# Designing a minibinder for ribosomal protein S15

How can a small protein cover exposed hydrophobic side chains while also satisfying the charged groups around them? That is the problem at this site on 30S ribosomal protein S15 from Basidiomycota, where a mostly helical surface mixes tryptophan, leucine and methionine with many basic residues and a few acidic ones.

Target sequence: MPKIRTTRTKKPPEGFEDIEGILDDYAKKMRDAENESHEGKRKTESLWPIMRISHTRSRYIYELYYKREAISKELYDWLLKEGYADNK

Starting binder sequence: PPVHFQAMDLFFEFGEAAKNGTEDLVMLELLRAPDVGQAFLDFMDEFIAVANEGEAADEDPDDSPMRRLVRHFRPFSRRLRRRLARLAQ

Co-folded model of the target and the binder:
Amino acid sequence: MPKIRTTRTKKPPEGFEDIEGILDDYAKKMRDAENESHEGKRKTESLWPIMRISHTRSRYIYELYYKREAISKELYDWLLKEGYADNK
Amino acid sequence: PPVHFQAMDLFFEFGEAAKNGTEDLVMLELLRAPDVGQAFLDFMDEFIAVANEGEAADEDPDDSPMRRLVRHFRPFSRRLRRRLARLAQ
Repeated sequence: MPKIRTTRTKKPPEGFEDIEGILDDYAKKMRDAENESHEGKRKTESLWPIMRISHTRSRYIYELYYKREAISKELYDWLLKEGYADNK
Repeated sequence: PPVHFQAMDLFFEFGEAAKNGTEDLVMLELLRAPDVGQAFLDFMDEFIAVANEGEAADEDPDDSPMRRLVRHFRPFSRRLRRRLARLAQ
């Protein structure tokens, strides 16, 4: 047990609960778009919606930290580390 | 916001503007910030390259939504590139 990592062993920083639902919605939208692309459609037909969802999520997280100052630096850094946003 | 966020926002707005014939509004926004305009061009070039790769072995009809977008992107990109070059003079 102690040697086996799970995707749920990391405790999110304080404040994640407030945005978890929104992030779950983005994850669902991306999963749905990805599944649609595997049903015999050309991969380029899913490129646009996946890019749009990923961009919107990254922008939301950026605004929470930099514009609204609504999340801590600890939570922001954790979100980047876990792959919820791209900070380029 | 970072330049690439602004460029991507306008990239997705262009997709809608092409359907409505309002591309000139997107052009105006891109020319207000030439660094955003350049990022838009770089991203558009990458998008077109990926789209063409997916078509390499496949002959699709003209009614493909992705093919329509690329058809609108090319002339817009040429015009934007020319306009940005003028601003640099």

All structures and binding effects here are computed estimates that only experiments could confirm. Each design makes one change to the working design, the best binder so far, and is compared with it.

1. The starting binder has no reliable placement on the target, so the contacts of Phe12 in its first helix are unknown. How does F12E fare? Result: The calculation disfavors it, and the placement stays uncertain. Trading an aromatic ring for a carboxylate may remove useful hydrophobic surface, though there are no contacts to confirm this.

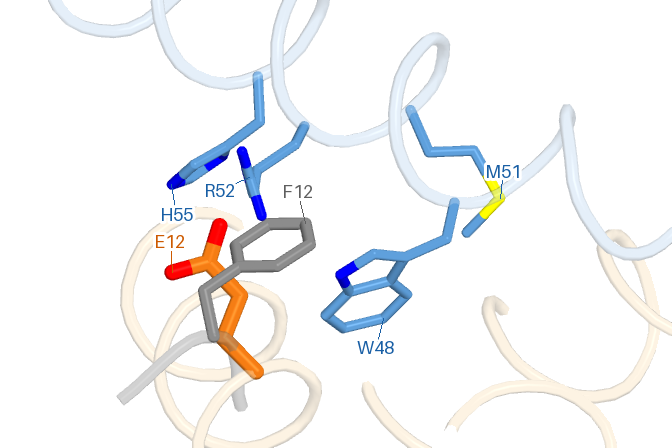
F12E, with the old side chain in gray, the new one in orange, and target residues Trp48, Met51, Arg52 and His55 in blue. Only one of the repeated predictions is pictured each time, with dashes for its possible hydrogen bonds; the discussion ignores those that don't recur across predictions.

2. Pro1, in the loop that begins the binder, also has no assignable partners. What does P1I do? Result: The calculation has no clear preference, and proline stays. Ile1 only grazes target Arg59 and Tyr62, probably too lightly to matter.

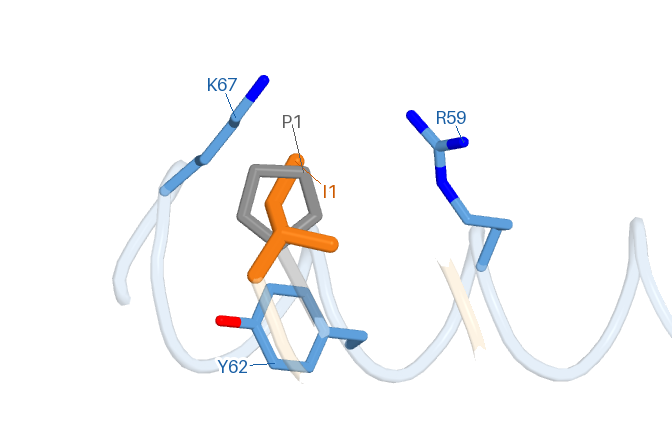
P1I, shown with target Arg59, Tyr62 and Lys67.

3. Phe47 lies in the binder's third helix, its contacts likewise undefined. What follows from F47N? Result: This design is disfavored. It still lacks a dependable position on the target. Asparagine is small, polar and a poor helix former, so it may cost hydrophobic packing or helix stability.

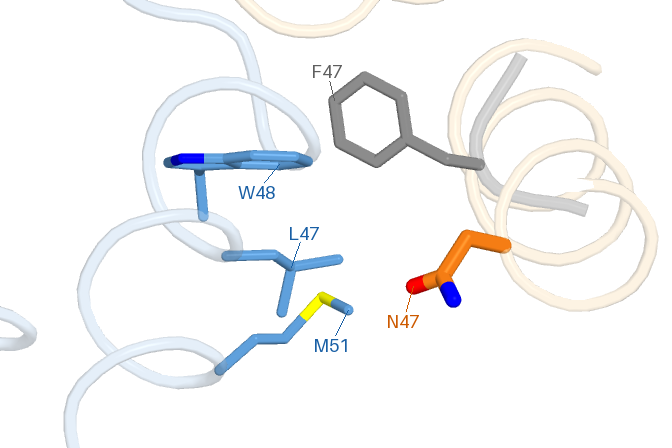
F47N, shown with target Leu47, Trp48 and Met51.

4. D9E lengthens an acidic side chain in the binder's first helix, where Asp9 has no established contacts. Does the reach matter? Result: The two designs come out about even, so aspartate remains. Glu9 rests against target His55 and forms a salt bridge with Arg59. Either acid may be able to serve this basic patch.

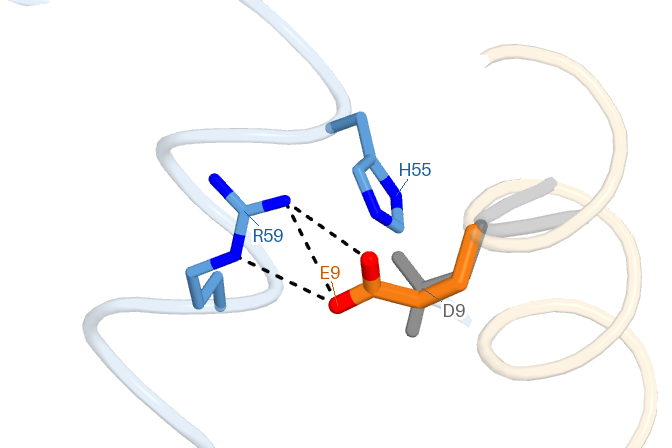
D9E, with the old binder laid onto the new pose, beside target His55 and Arg59.

5. F5M replaces a rigid ring in the binder's first helix with a flexible chain. Phe5 has no reliably modelled partners. How do the two compare? Result: Methionine is favored by the calculation, and F5M enters the working design. Met5 lies against target Ser58, Arg59 and Tyr62. It plausibly adapts to this uneven surface better than a flat ring, helping the binder settle into a defined position.

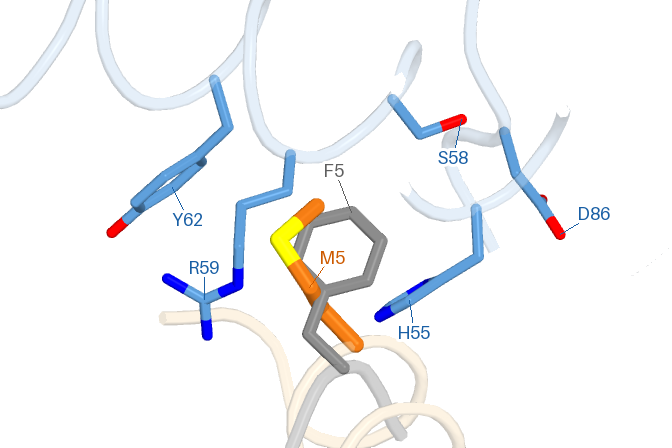
F5M, shown with target His55, Ser58, Arg59, Tyr62 and Asp86.

6. Gly54, in the binder's third helix, makes only glancing contact with target Thr44. What is the effect of G54D? Result: The change is strongly favored and is carried forward. Asp54 sits against target Arg42 and Lys43, and hydrogen bonds to the backbone of Lys43 and Thr44 and to the Thr44 side chain. It probably caps the start of the target helix, where free backbone NH groups suit a carboxylate. Elsewhere, binder Pro2 meets target Asn87, binder Met8 meets target Met51, and binder Val3 gains a backbone hydrogen bond with target Lys88. Binder Ser64 loses its bond to target Glu45.

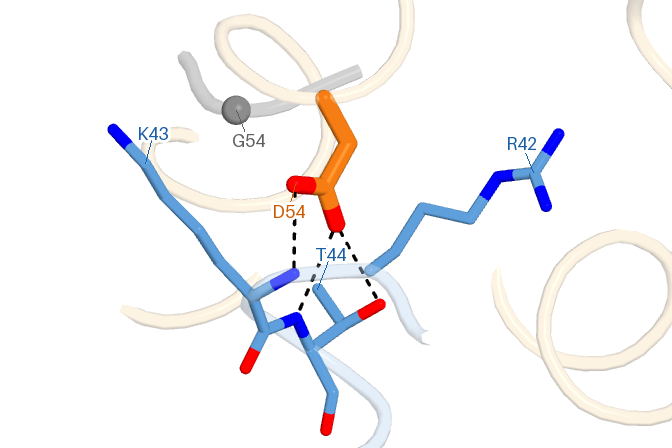
G54D, shown with target Arg42, Lys43 and Thr44.

7. Val50, in the binder's third helix, nestles against target Lys43, Thr44 and Leu47. What happens with V50W? Result: The calculation strongly disfavors it. Trp50 touches the same residues, but binder Pro2 leaves target Asn87, and binder Val3 and His4 lose their hydrogen bonds to target Lys88 and Asp86, respectively. New bonds join binder His4 to the target Lys88 backbone and binder Ser64 to target Glu45. The bulky indole may lever the binder out of position.

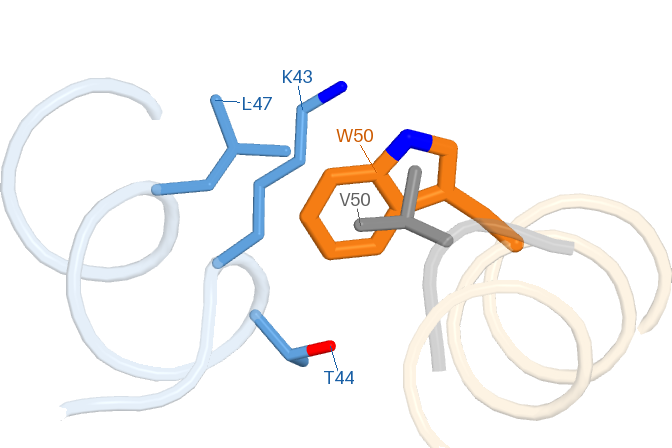
V50W, shown with target Lys43, Thr44 and Leu47.

8. Met66, in the binder's fourth helix, contacts target Thr44, Glu45 and Trp48. How does M66T compare? Result: Threonine is disfavored. It keeps the first two contacts but no longer reaches Trp48. That lost hydrophobic packing likely outweighs a new hydrogen bond between the backbone of binder Asp60 and target Arg42.

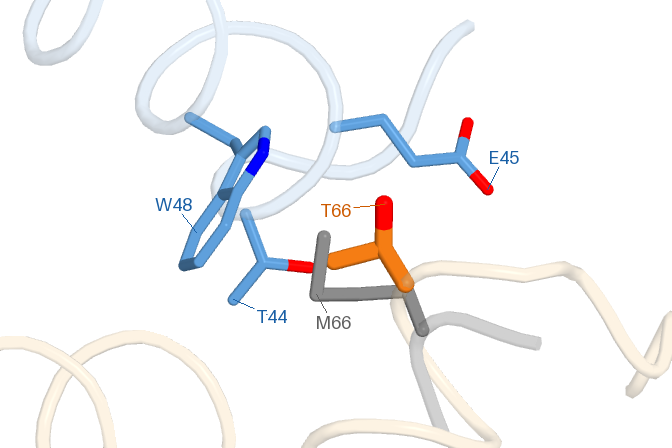
M66T, shown with target Thr44, Glu45 and Trp48.

9. His4, in the binder's first helix, touches target Asp86 and Lys88, hydrogen bonding to the former and pairing backbones with the latter. What does H4F do? Result: The calculation is indifferent, and histidine stays. Phe4 retains only the Asp86 packing and the backbone bond. Binder Phe43 replaces Met8 against target Met51, while binder Phe47 loses target Leu47. These shifts may offset one another, and the hydrogen bond to Asp86 appears dispensable.

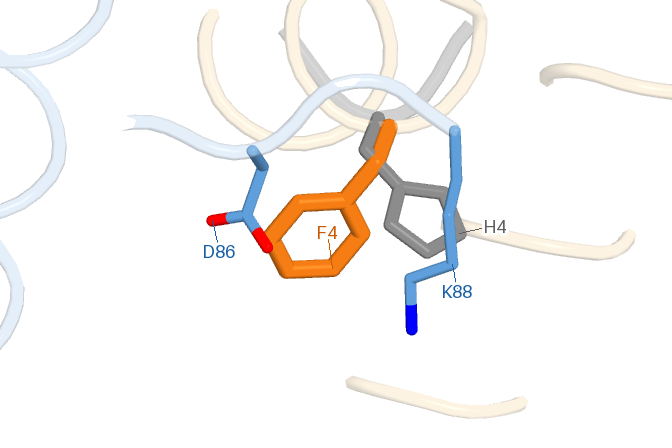
H4F, shown with target Asp86 and Lys88.

10. Phe73, in the binder's fourth helix, leans on target Trp48. What comes of enlarging the ring with F73W? Result: The larger ring is disfavored. Trp73 still meets Trp48, so the contacts do not explain the difference. Crowding is one possibility.

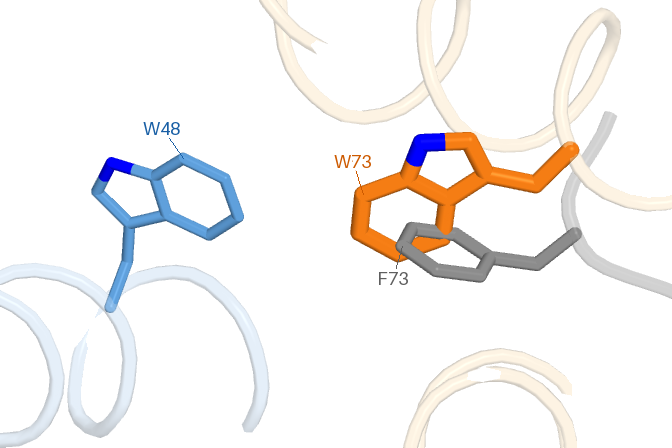
F73W, shown with target Trp48.

11. Glu53, in the binder's third helix, forms a salt bridge with target Lys43. How does E53W fare? Result: It is neither favored nor disfavored, and is not kept. Trp53 lies against Lys43, so packing along the lysine's hydrocarbon chain may compensate for the lost charge pair.

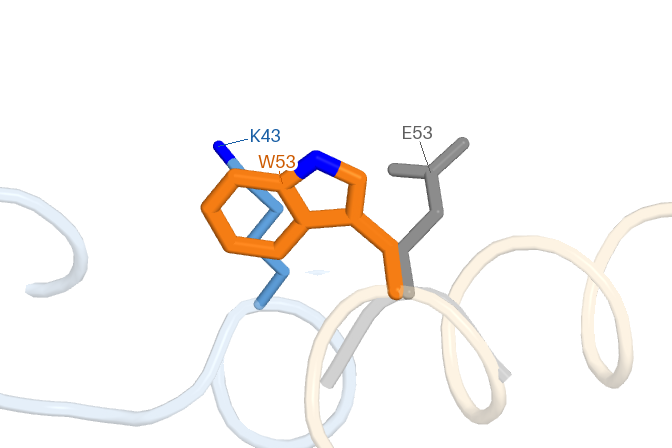
E53W, shown with target Lys43.

12. Binder Asp54 touches target Arg42 and Lys43 and hydrogen bonds with Lys43 and Thr44. What happens when D54S puts a hydroxyl in this third-helix position? Result: Serine is strongly disfavored by the calculation. Ser54 merely brushes Arg42 and Thr44, and the links of binder Pro2, Val3 and Met8 to target Asn87, Lys88 and Met51 disappear. Since glycine also falls short, the site seems to need aspartate's charge and reach.

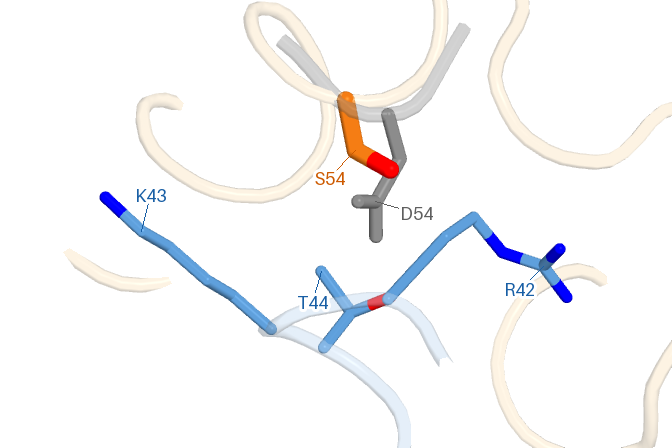
D54S, shown with target Arg42, Lys43 and Thr44.

13. F73M puts a flexible chain in the binder's fourth helix, where Phe73 rests on target Trp48. What is the outcome? Result: The calculation favors it, and F73M joins the working design. Met73 hardly contacts Trp48, so direct packing does not explain the gain. With tryptophan worse than phenylalanine and methionine better, less bulk here may let neighboring residues fit more comfortably.

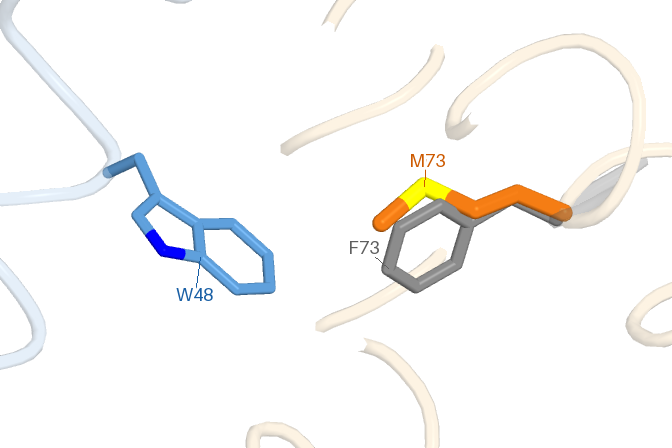
F73M, shown with target Trp48.

14. Asp58, in a binder loop, makes a salt bridge with target Arg42. Does neutralizing it with D58Q matter? Result: The prediction is essentially unchanged, and aspartate remains. Gln58 only skims Arg42. The salt bridge may contribute little because water competes for both charges.

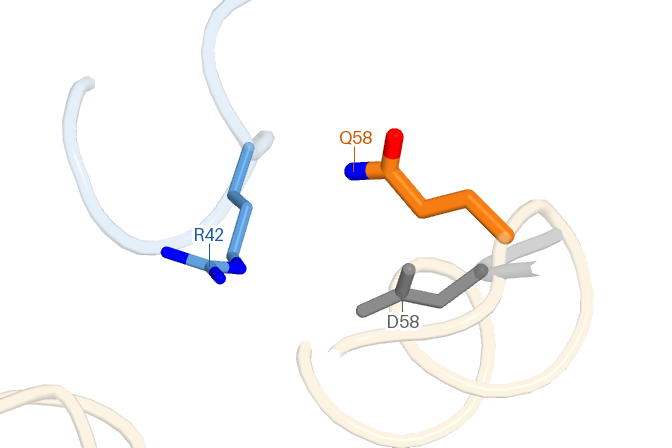
D58Q, shown with target Arg42.

15. His4, in the binder's first helix, both packs and hydrogen bonds with target Asp86 and Lys88. How does H4Q compare? Result: This change is disfavored. Gln4 keeps the packing and the backbone bond to Lys88 but lacks the hydrogen bond to Asp86, and binder Pro2 loses target Asn87. Phenylalanine gives up the same bond without penalty, which suggests that a ring here helps position the binder's N terminus.

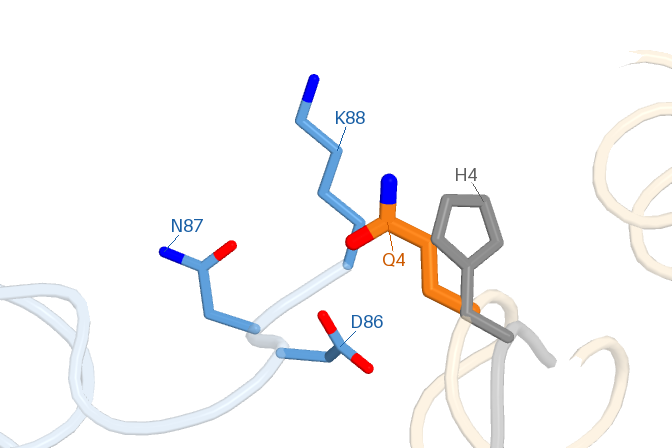
H4Q, shown with target Asp86, Asn87 and Lys88.

16. Pro2, in the binder's opening loop, sits against target Tyr62 and Asn87. What does P2N do? Result: The calculation disfavors asparagine. Asn2 instead touches target Lys88 and hydrogen bonds to the Asp86 backbone, while binder His4 loses its backbone bond with Lys88. Proline's rigidity probably holds this segment in register with the target loop.

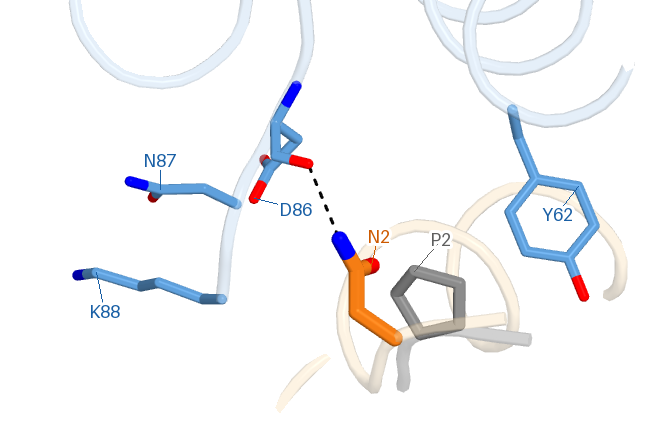
P2N, shown with target Tyr62, Asp86, Asn87 and Lys88.

17. The working design now carries Met73, and Glu53 in its third helix still pairs with target Lys43. How does E53W fare in this setting? Result: Again the calculation shows no preference, and glutamate stays. Trp53 rests on Lys43 as before, consistent with an even trade of charge pairing for packing.

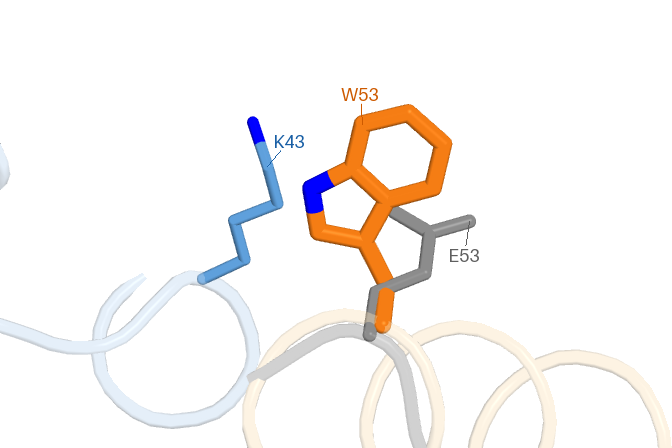
E53W, shown beside target Lys43.

18. Asp62, in a binder loop, has only marginal contact with target Arg42. What follows from D62T? Result: The change is about neutral and is not adopted. Thr62 has no persistent target partner, suggesting that this position lies at the fringe of the interface.

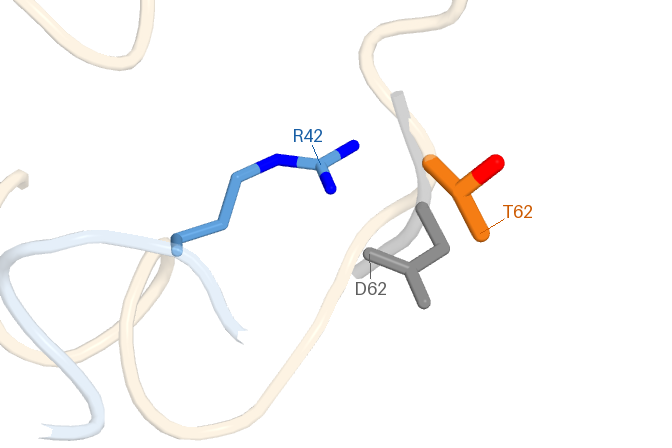
D62T, shown with target Arg42.

The best design overall combines F5M, G54D and F73M. The calculation strongly favors it over the start and models its interface with confidence.

Final binder sequence: PPVHMQAMDLFFEFGEAAKNGTEDLVMLELLRAPDVGQAFLDFMDEFIAVANEDEAADEDPDDSPMRRLVRHMRPFSRRLRRRLARLAQ

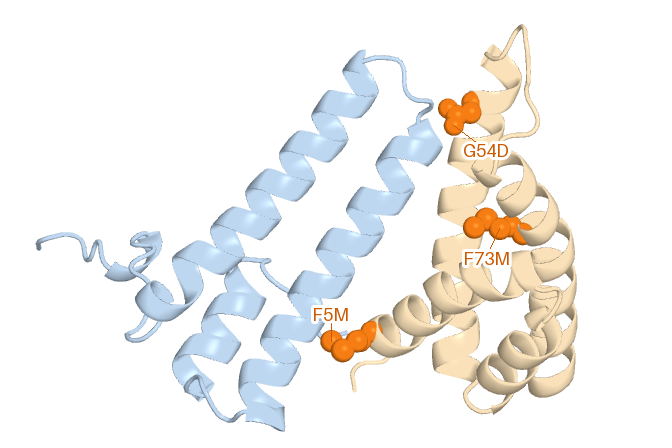
The whole final complex, with the target in pale blue, the binder in pale orange, and side chains that differ from the start as orange spheres.

What does this target want from a binder? The predictions most clearly favor aspartate at binder position 54, hydrogen bonded to the start of the target helix at Lys43 and Thr44. Nearby, they favor a compact hydrophobic side chain at position 50 and one long enough at 66 to reach target Trp48. Binder Phe11, Phe12 and Phe47 cover target Trp48 and Met51 in the final model, assisted by Met8 and Leu69. Of these, only Phe12 and Phe47 are varied, and polar replacements are disfavored at both.

Flexible methionine is favored over phenylalanine at binder positions 5 and 73. Along the target loop from Asp86 to Lys88, the predictions favor binder Pro2 and a ring at position 4, with backbone hydrogen bonds from positions 3 and 4. Either acid appears acceptable at position 9, opposite target His55 and Arg59, while the salt bridges from binder Glu53 and Asp58 can each be traded away at little predicted cost.

The predictions argue against tryptophan at binder positions 50 and 73, glycine or serine at 54, threonine at 66, asparagine at 2 and glutamine at 4. They favor side chains matched in size and flexibility to the surface, and a carboxylate placed where the target backbone can bond to it.